Side-chain swaps in a minibinder against MsrB

The target is peptide methionine sulfoxide reductase MsrB: MTKNTKTDNDWKNLLDAESYRVTRQSGTERPFTGKYWNFSKEGVYKCICCGESLFESETKFDAGCGWPSFFIPFNESCINEFEDNSLGMRRVEVKCSNCDAHLGHVFNDGPQPTGLRYCINSASLDFEDNQ

The starting binder is: DEDEEEDYKKVKKIAAGVDAIKKKKDMGDDDMKQLQRYFMVLYKIRQRFKKNGLINKEEHRFFLRLMKLIMKLLQKVEEQQEAKKKKKKQ

Here is the predicted structure of the unmutated complex.
Amino acid sequence: MTKNTKTDNDWKNLLDAESYRVTRQSGTERPFTGKYWNFSKEGVYKCICCGESLFESETKFDAGCGWPSFFIPFNESCINEFEDNSLGMRRVEVKCSNCDAHLGHVFNDGPQPTGLRYCINSASLDFEDNQ
Amino acid sequence: DEDEEEDYKKVKKIAAGVDAIKKKKDMGDDDMKQLQRYFMVLYKIRQRFKKNGLINKEEHRFFLRLMKLIMKLLQKVEEQQEAKKKKKKQ
């Protein structure tokens, strides 16, 4: 292990159980149970593992699906996308590009201007209020 | 700064282009695609300004107003396209 990379055990000790399960074990929080599905404060959503800025409140929208949804990420480099065939479904997984935390999935059924819906686990996010 | 000056030129061009589209009575697919591109460019510029500490309160409000206007126009284009589909079916 290098000093630049946390081990799985380090993440277990740093994160609460749900955030660990979601971000390090590719779990999905139950719909309508997270902190942010019905949350409207202005600010930035950061990776709960590494603090990378991932989404802004201005791009959040109500998809009616029980998870926080965004139509565009914070910038072009903060998210990596991967084909995900788990659970018998073909989806596009999104991960934090800095620490590889599992965040959720992106779909093509979102609103203008992008047509994209980033459906993100609240458990993968930490909100920073605008100051 | 040469990069910052180029960004300001793009913002001015976008604002003018959005205003030109706003004045149209009937908007089509090309207008929708152009508005989507304008939004994406404007969003990227705003993020650069925020990262570099360049955005003040007036600029922040200007970006939000312009982005909101673009989204309203995109909604209008979608409504116009849906209305045309209903006429075509009848």

Every structure and binding effect described here is computed rather than measured.

What does Lys44→Arg do to the binder, whose lysine forms a salt bridge with target Glu76? Predicted binding is essentially unchanged, and the starting design remains the reference. Arginine makes the same bridge, so either positive side chain seems to serve.

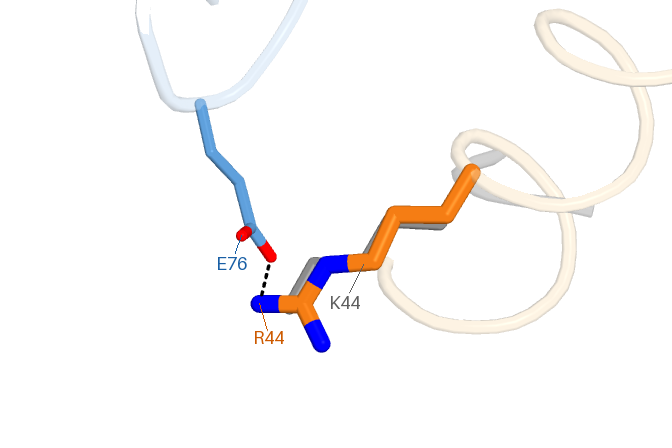
Lys44→Arg beside target Glu76, with the old side chain gray, the new one orange and the target blue. Throughout, dashed lines are the polar contacts of just the one model drawn; the discussion ignores those that don't recur across predictions.

How does Leu64→Phe + Met71→Tyr fare, where the leucine grazes target Glu58 and the methionine rests on target Phe71? Predicted affinity increases, making this variant the reference. Binder Phe64 lies against target Glu42 and Glu58, binder Tyr71 spans target Phe71 and Pro111, and binder His60 gains a hydrogen bond to target Asn130. The rings probably cover more surface, though neither can be credited alone.

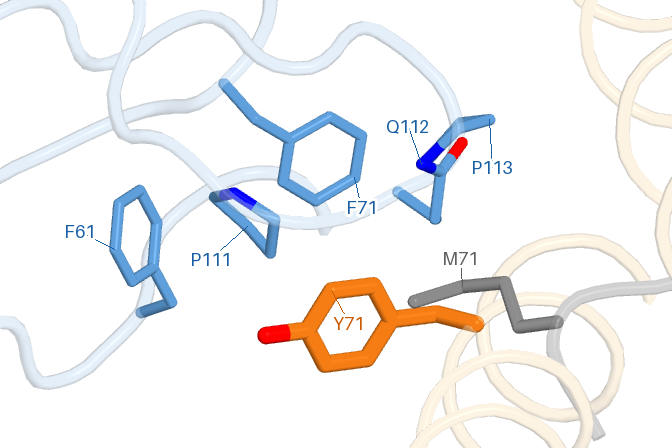
Met71→Tyr among target Phe61, Phe71, Pro111, Gln112 and Pro113.

Binder Gln36 hydrogen-bonds to target Gln112 and touches Pro113, while binder Phe64 meets target Glu42 and Glu58. What follows from Gln36→Leu + Phe64→Leu? The variant scores far below the reference, and no reliable bound arrangement emerges. Losing both a hydrogen bond and the ring's packing may be responsible.

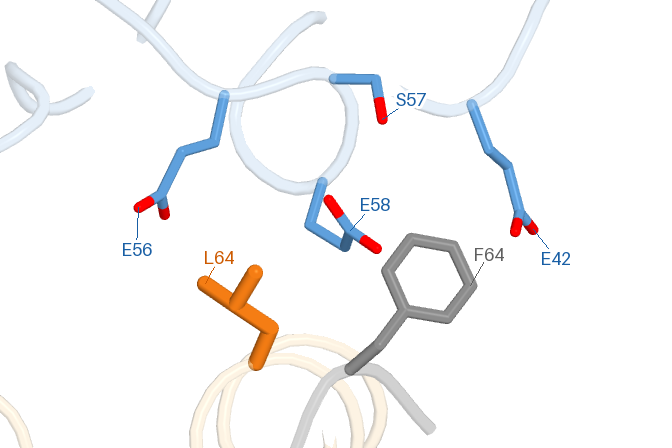
Phe64→Leu near target Glu42, Glu56, Ser57 and Glu58.

What if the same two residues, with the same contacts, undergo Gln36→Phe + Phe64→Leu? Predicted binding is greatly reduced, and the binder's placement is uncertain. Because both variants restore leucine at binder position 64, the effect of position 36 cannot be separated out.

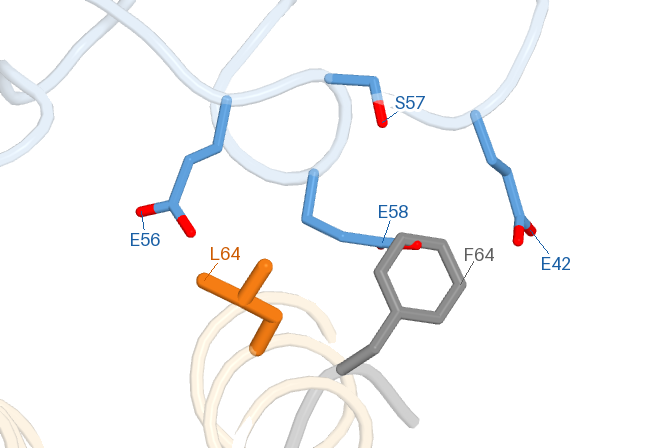
Phe64→Leu in this variant, with target Glu42, Glu56, Ser57 and Glu58.

How does Gln36→Ile + Gln47→Asn compare, when the first glutamine contacts target Gln112 and Pro113 and the second touches target Asn75? It outperforms the reference in silico and replaces it. Both new residues keep those partners, although isoleucine cannot make the hydrogen bond. Binder Tyr43 and Arg46 gain hydrogen bonds to the target backbone at Asn75 and Phe74, respectively, while binder Lys44 loses its salt bridge and His60 its hydrogen bond. A closer fit along that target loop may outweigh the losses.

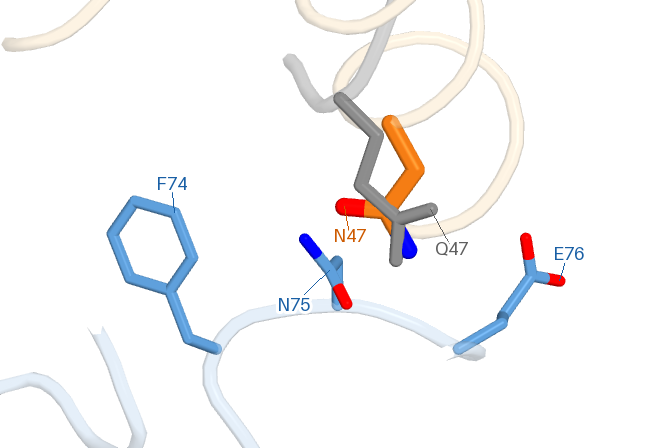
Gln47→Asn alongside target Phe74, Asn75 and Glu76.

Binder Tyr43 lies against target Ile72, Asn75 and Glu76 and hydrogen-bonds to the backbone of Pro73 and Asn75. What does Tyr43→Gln do? Predicted affinity decreases sharply, with no dependable model of the complex. Glutamine can form hydrogen bonds, but probably lacks the reach and broad face of tyrosine.

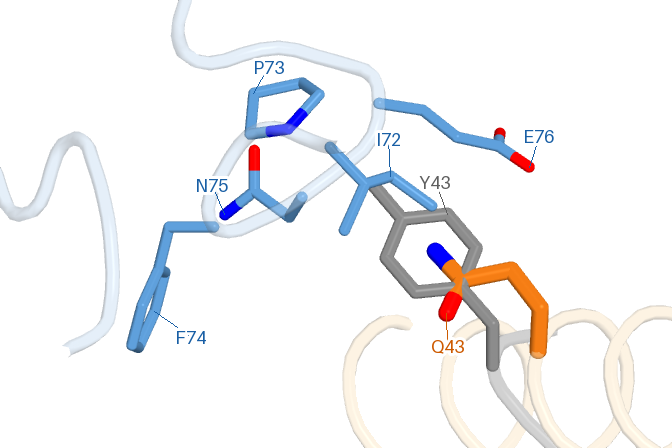
Tyr43→Gln by the target loop from Ile72 to Glu76.

And what of Tyr43→Arg, at the same loop contact? This variant scores below the reference. Arginine touches target Ile72, bonds to the backbone of Pro73 and Phe74, and forms a salt bridge with Glu56. Binder residues 46, 47 and 50 lose loop contacts, while 64 and 68 gain contacts around target Ser57. The binder appears to shift into a less favorable position.

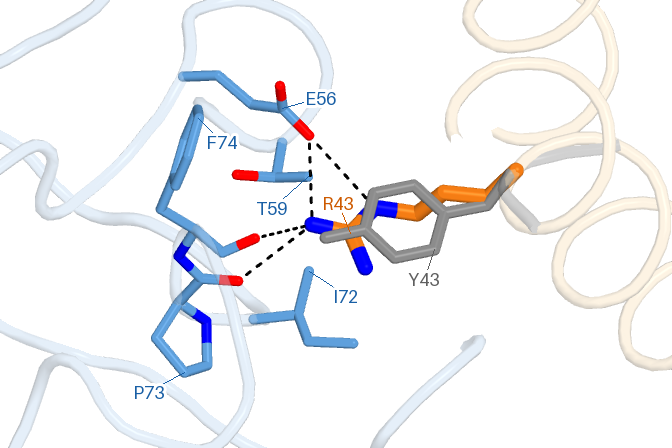
Tyr43→Arg with target Glu56, Thr59, Ile72, Pro73 and Phe74, the old binder overlaid on the new pose.

Binder Phe39 sits against target Phe71 and Pro113, and binder His60 only skims target Glu56. What comes of Phe39→Gln + His60→Asn? The pair is predicted to impair binding severely, leaving no trustworthy placement. Replacing a ring on a nonpolar patch with a polar amide is the likelier cause, though it is not tested alone.

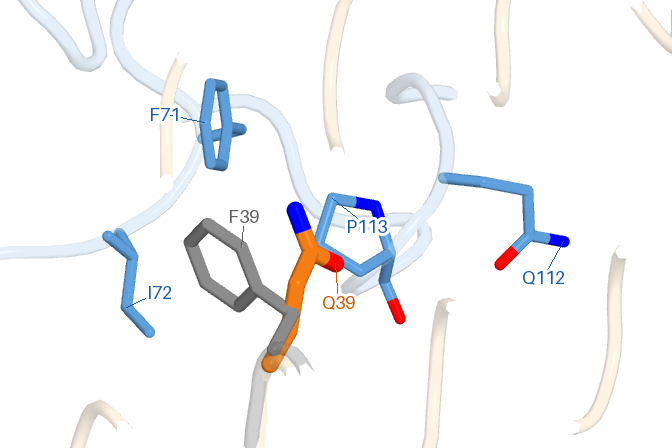
Phe39→Gln with target Phe71, Ile72, Gln112 and Pro113, the variant overlaid on the earlier pose.

What happens with Ile36→His + Phe64→His, given that the isoleucine touches target Gln112 and Pro113 and the phenylalanine now touches target Glu56 and Glu58? Predicted binding is reduced. Binder His36 hydrogen-bonds to the backbone of target Pro113, and binder His64 to target Glu42 and Glu58. These bonds may not repay the cost of stripping water from polar groups.

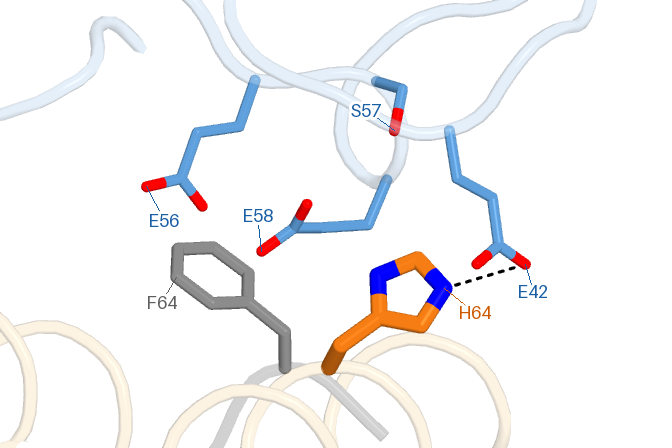
Phe64→His facing target Glu42, Glu56, Ser57 and Glu58.

Binder Phe64 rests on target Glu56 and Glu58, whereas binder Arg65 has no lasting target contact. How does Phe64→Asn + Arg65→Lys fare? Predicted binding is improved, and both swaps enter the reference. Asparagine hydrogen-bonds to target Glu56 and still touches Glu58, while the lysine finds no steady partner. A small amide plausibly suits this acidic surface, although a contribution from the lysine cannot be excluded.

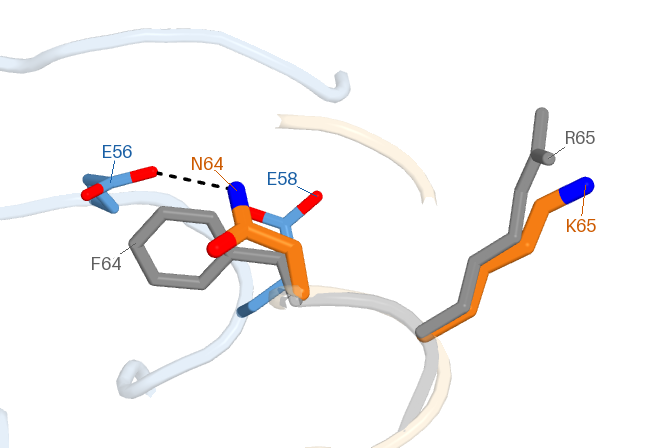
Phe64→Asn + Arg65→Lys with target Glu56 and Glu58.

What is the effect of Ile36→Leu + Glu78→Asp, where the isoleucine leans on target Pro113 and the glutamate brushes target Gln112? The variant underperforms the reference in silico. Leucine contacts target Gln112 and Pro113, and aspartate still brushes Gln112, so the contacts do not explain the decline.

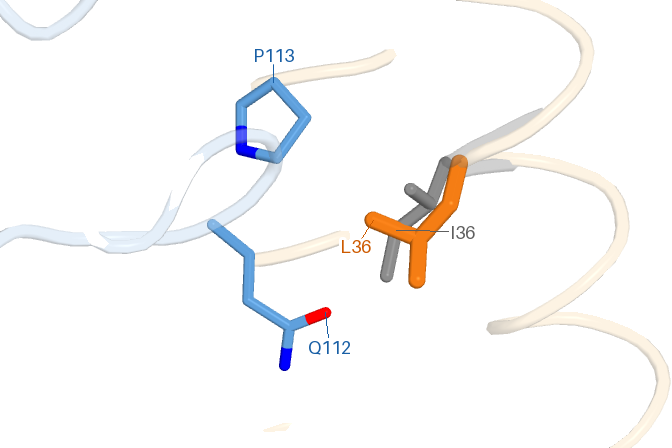
Ile36→Leu next to target Gln112 and Pro113.

Binder Lys44 now hardly reaches target Glu76, and binder Leu74 nestles against target Gln112 and Pro113. What does Lys44→Ala + Leu74→Lys bring? A large decrease in predicted affinity results, without a well-defined complex. Putting a charge where leucine meets the proline is a plausible cause, but the alanine may also matter.

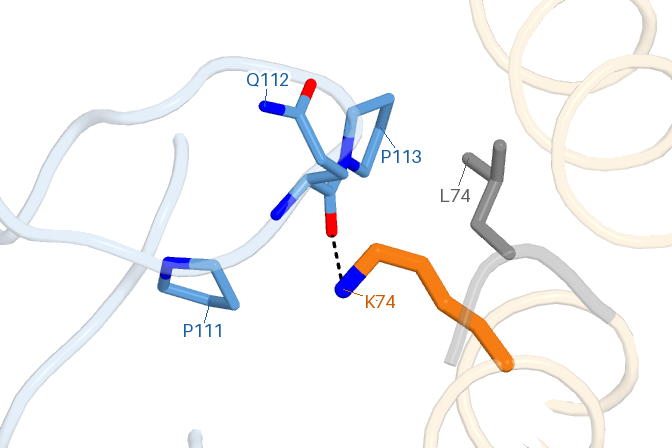
Leu74→Lys near target Pro111, Gln112 and Pro113.

Binder Arg46 pairs with target Glu56 and bonds to the backbone of Phe74, while binder Tyr71 covers target Phe71 and Pro111. How does Arg46→Glu + Tyr71→Trp compare? It scores below the reference. The glutamate puts a negative charge near target Glu56. Tryptophan contacts target Phe61 and Phe71 and bonds to the backbone of Gln112, where binder Gln75 loses its own bond. Either charge repulsion or the bulkier ring could be responsible.

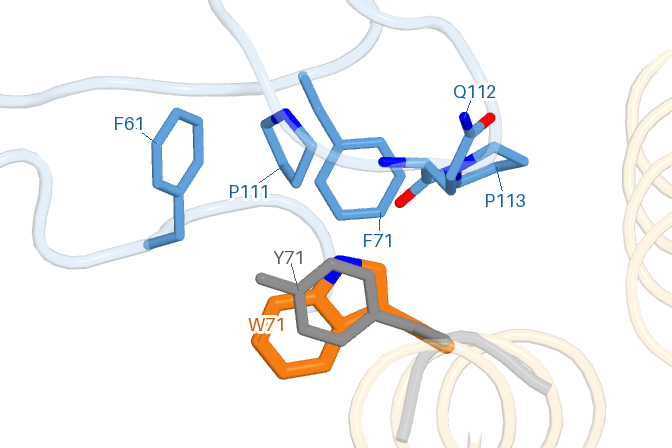
Tyr71→Trp among target Phe61, Phe71, Pro111, Gln112 and Pro113.

What about Ile36→Tyr + Lys50→Tyr, when the isoleucine touches target Pro113 and the lysine forms a salt bridge with target Glu56 and lies along Phe74? Predicted binding is much reduced, and the binder cannot be placed reliably. Crowding near the proline, loss of the salt bridge, or both may explain it.

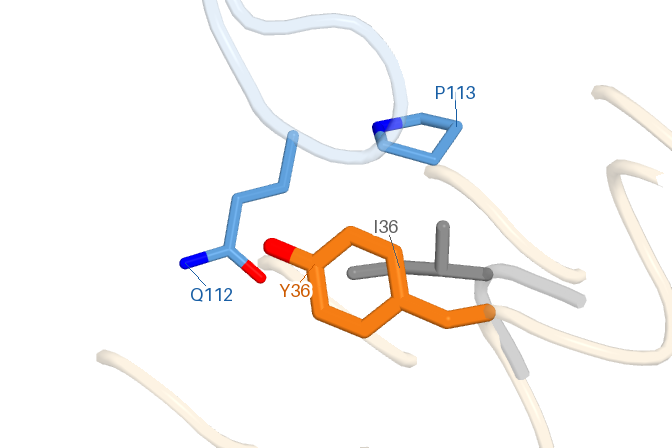
Ile36→Tyr beside target Gln112 and Pro113.

Binder Phe39 covers target Phe71 and Pro113, and binder Lys44 has only a glancing contact with target Glu76. What follows from Phe39→Met + Lys44→Ala? The variant underperforms by a wide margin in silico and yields no convincing complex. Flexible methionine may be a poor substitute for a flat ring, though both variants containing Lys44→Ala fare badly, so the cause stays open.

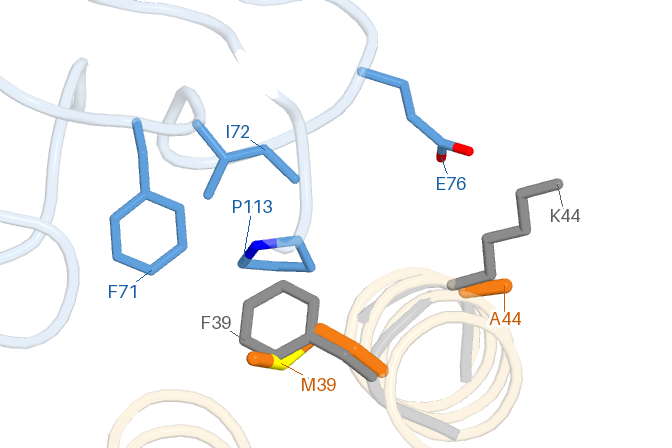
Phe39→Met + Lys44→Ala with target Phe71, Ile72, Glu76 and Pro113, the variant overlaid on the earlier pose.

How does Arg46→Tyr + Asn47→Gln fare, where the arginine engages target Glu56 and the Phe74 backbone and the asparagine touches target Asn75? Predicted affinity decreases steeply. The new tyrosine hydrogen-bonds to target Glu56 and the glutamine to the Phe74 backbone, but binder Met40 leaves target Ile72 and binder Tyr43 leaves target Asn75. The hydroxyl or the longer amide may disturb the fit along the loop.

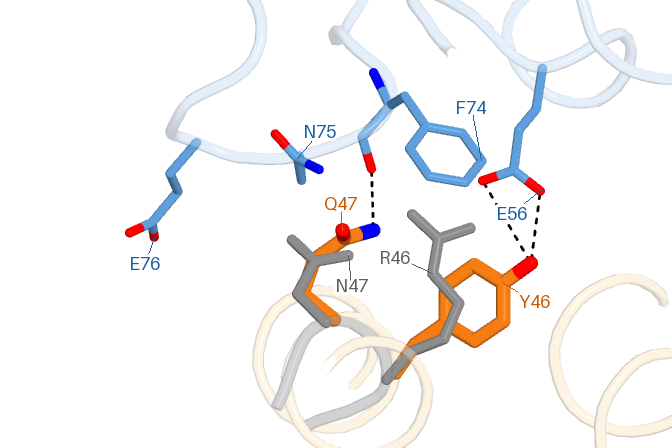
Arg46→Tyr + Asn47→Gln with target Glu56, Phe74, Asn75 and Glu76.

What does Asp1→Ser do at the binder's tip, which makes no persistent target contact? Predicted binding is about the same, and the reference stays. Serine makes no steady contact either, probably being too distant to matter.

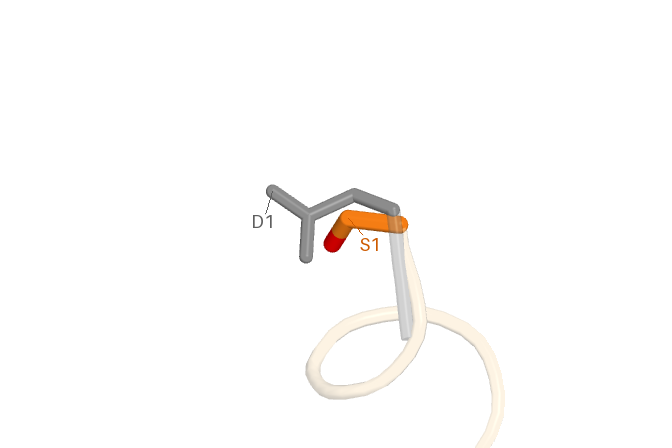
Asp1→Ser, with no target residue near enough to draw.

Binder Arg46 forms a salt bridge with target Glu56 and a hydrogen bond to the Phe74 backbone. What comes of Arg46→Phe? The swap is predicted to improve binding and joins the reference. Both polar links go, and the ring lies against target Glu56. Binder Phe39 gains contact with target Ile72, and binder Lys68 with target Glu58. Better packing may outweigh the lost links, especially as binder Lys50 still pairs with target Glu56.

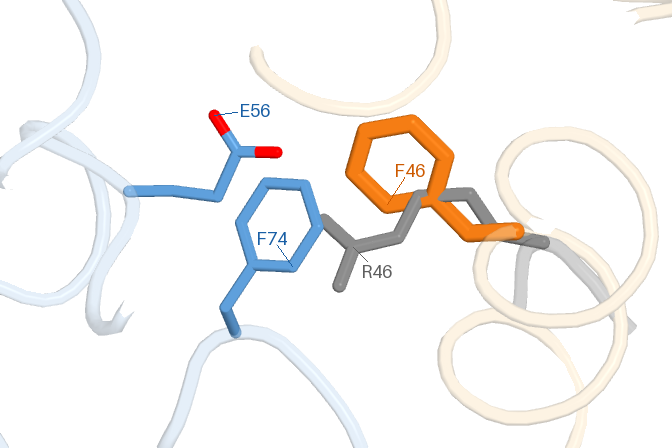
Arg46→Phe beside target Glu56 and Phe74.

This last variant is the best overall and scores far above the starting design. It carries Gln36→Ile + Arg46→Phe + Gln47→Asn + Leu64→Asn + Arg65→Lys + Met71→Tyr.

Its sequence is: DEDEEEDYKKVKKIAAGVDAIKKKKDMGDDDMKQLIRYFMVLYKIFNRFKKNGLINKEEHRFFNKLMKLIYKLLQKVEEQQEAKKKKKKQ

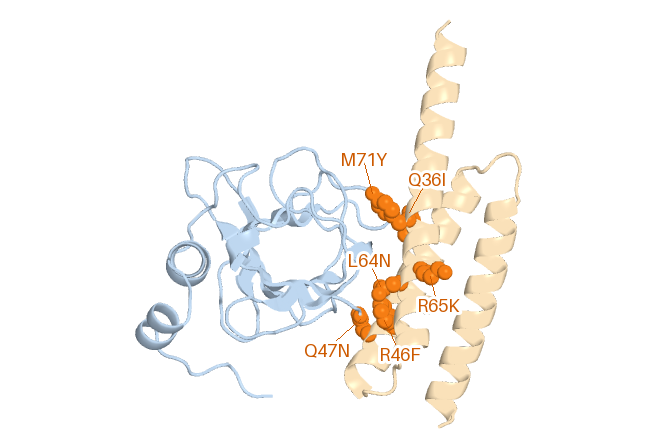
The final complex, with the target pale blue, the binder pale orange and side chains that differ from the start as orange spheres.

The predictions favor a binder whose second and third helices cover the target's nonpolar loop residues Phe71, Ile72, Pro111 and Pro113. That calls for aromatic Phe39 and Tyr71 and nonpolar Ile36, Met40 and Leu74 on the binder. Binder Tyr43 combines packing with hydrogen bonds to the target backbone, with a short amide, Asn47, beside it. Around target Glu56 and Glu58, the favored binder offers a mixture: a ring at 46, positive Lys50 and Lys68, and hydrogen bonds from His60 and Asn64.

The predictions argue most directly against replacing binder Tyr43 with glutamine or arginine. Paired swaps suggest, less certainly, avoiding loss of the binder's ring at 39, replacement of Ile36 or Lys50, a negative charge at 46 and lysine at 74. An added hydrogen bond or salt bridge does not ensure better predicted binding, particularly when neighboring residues lose their hold on the target's loops.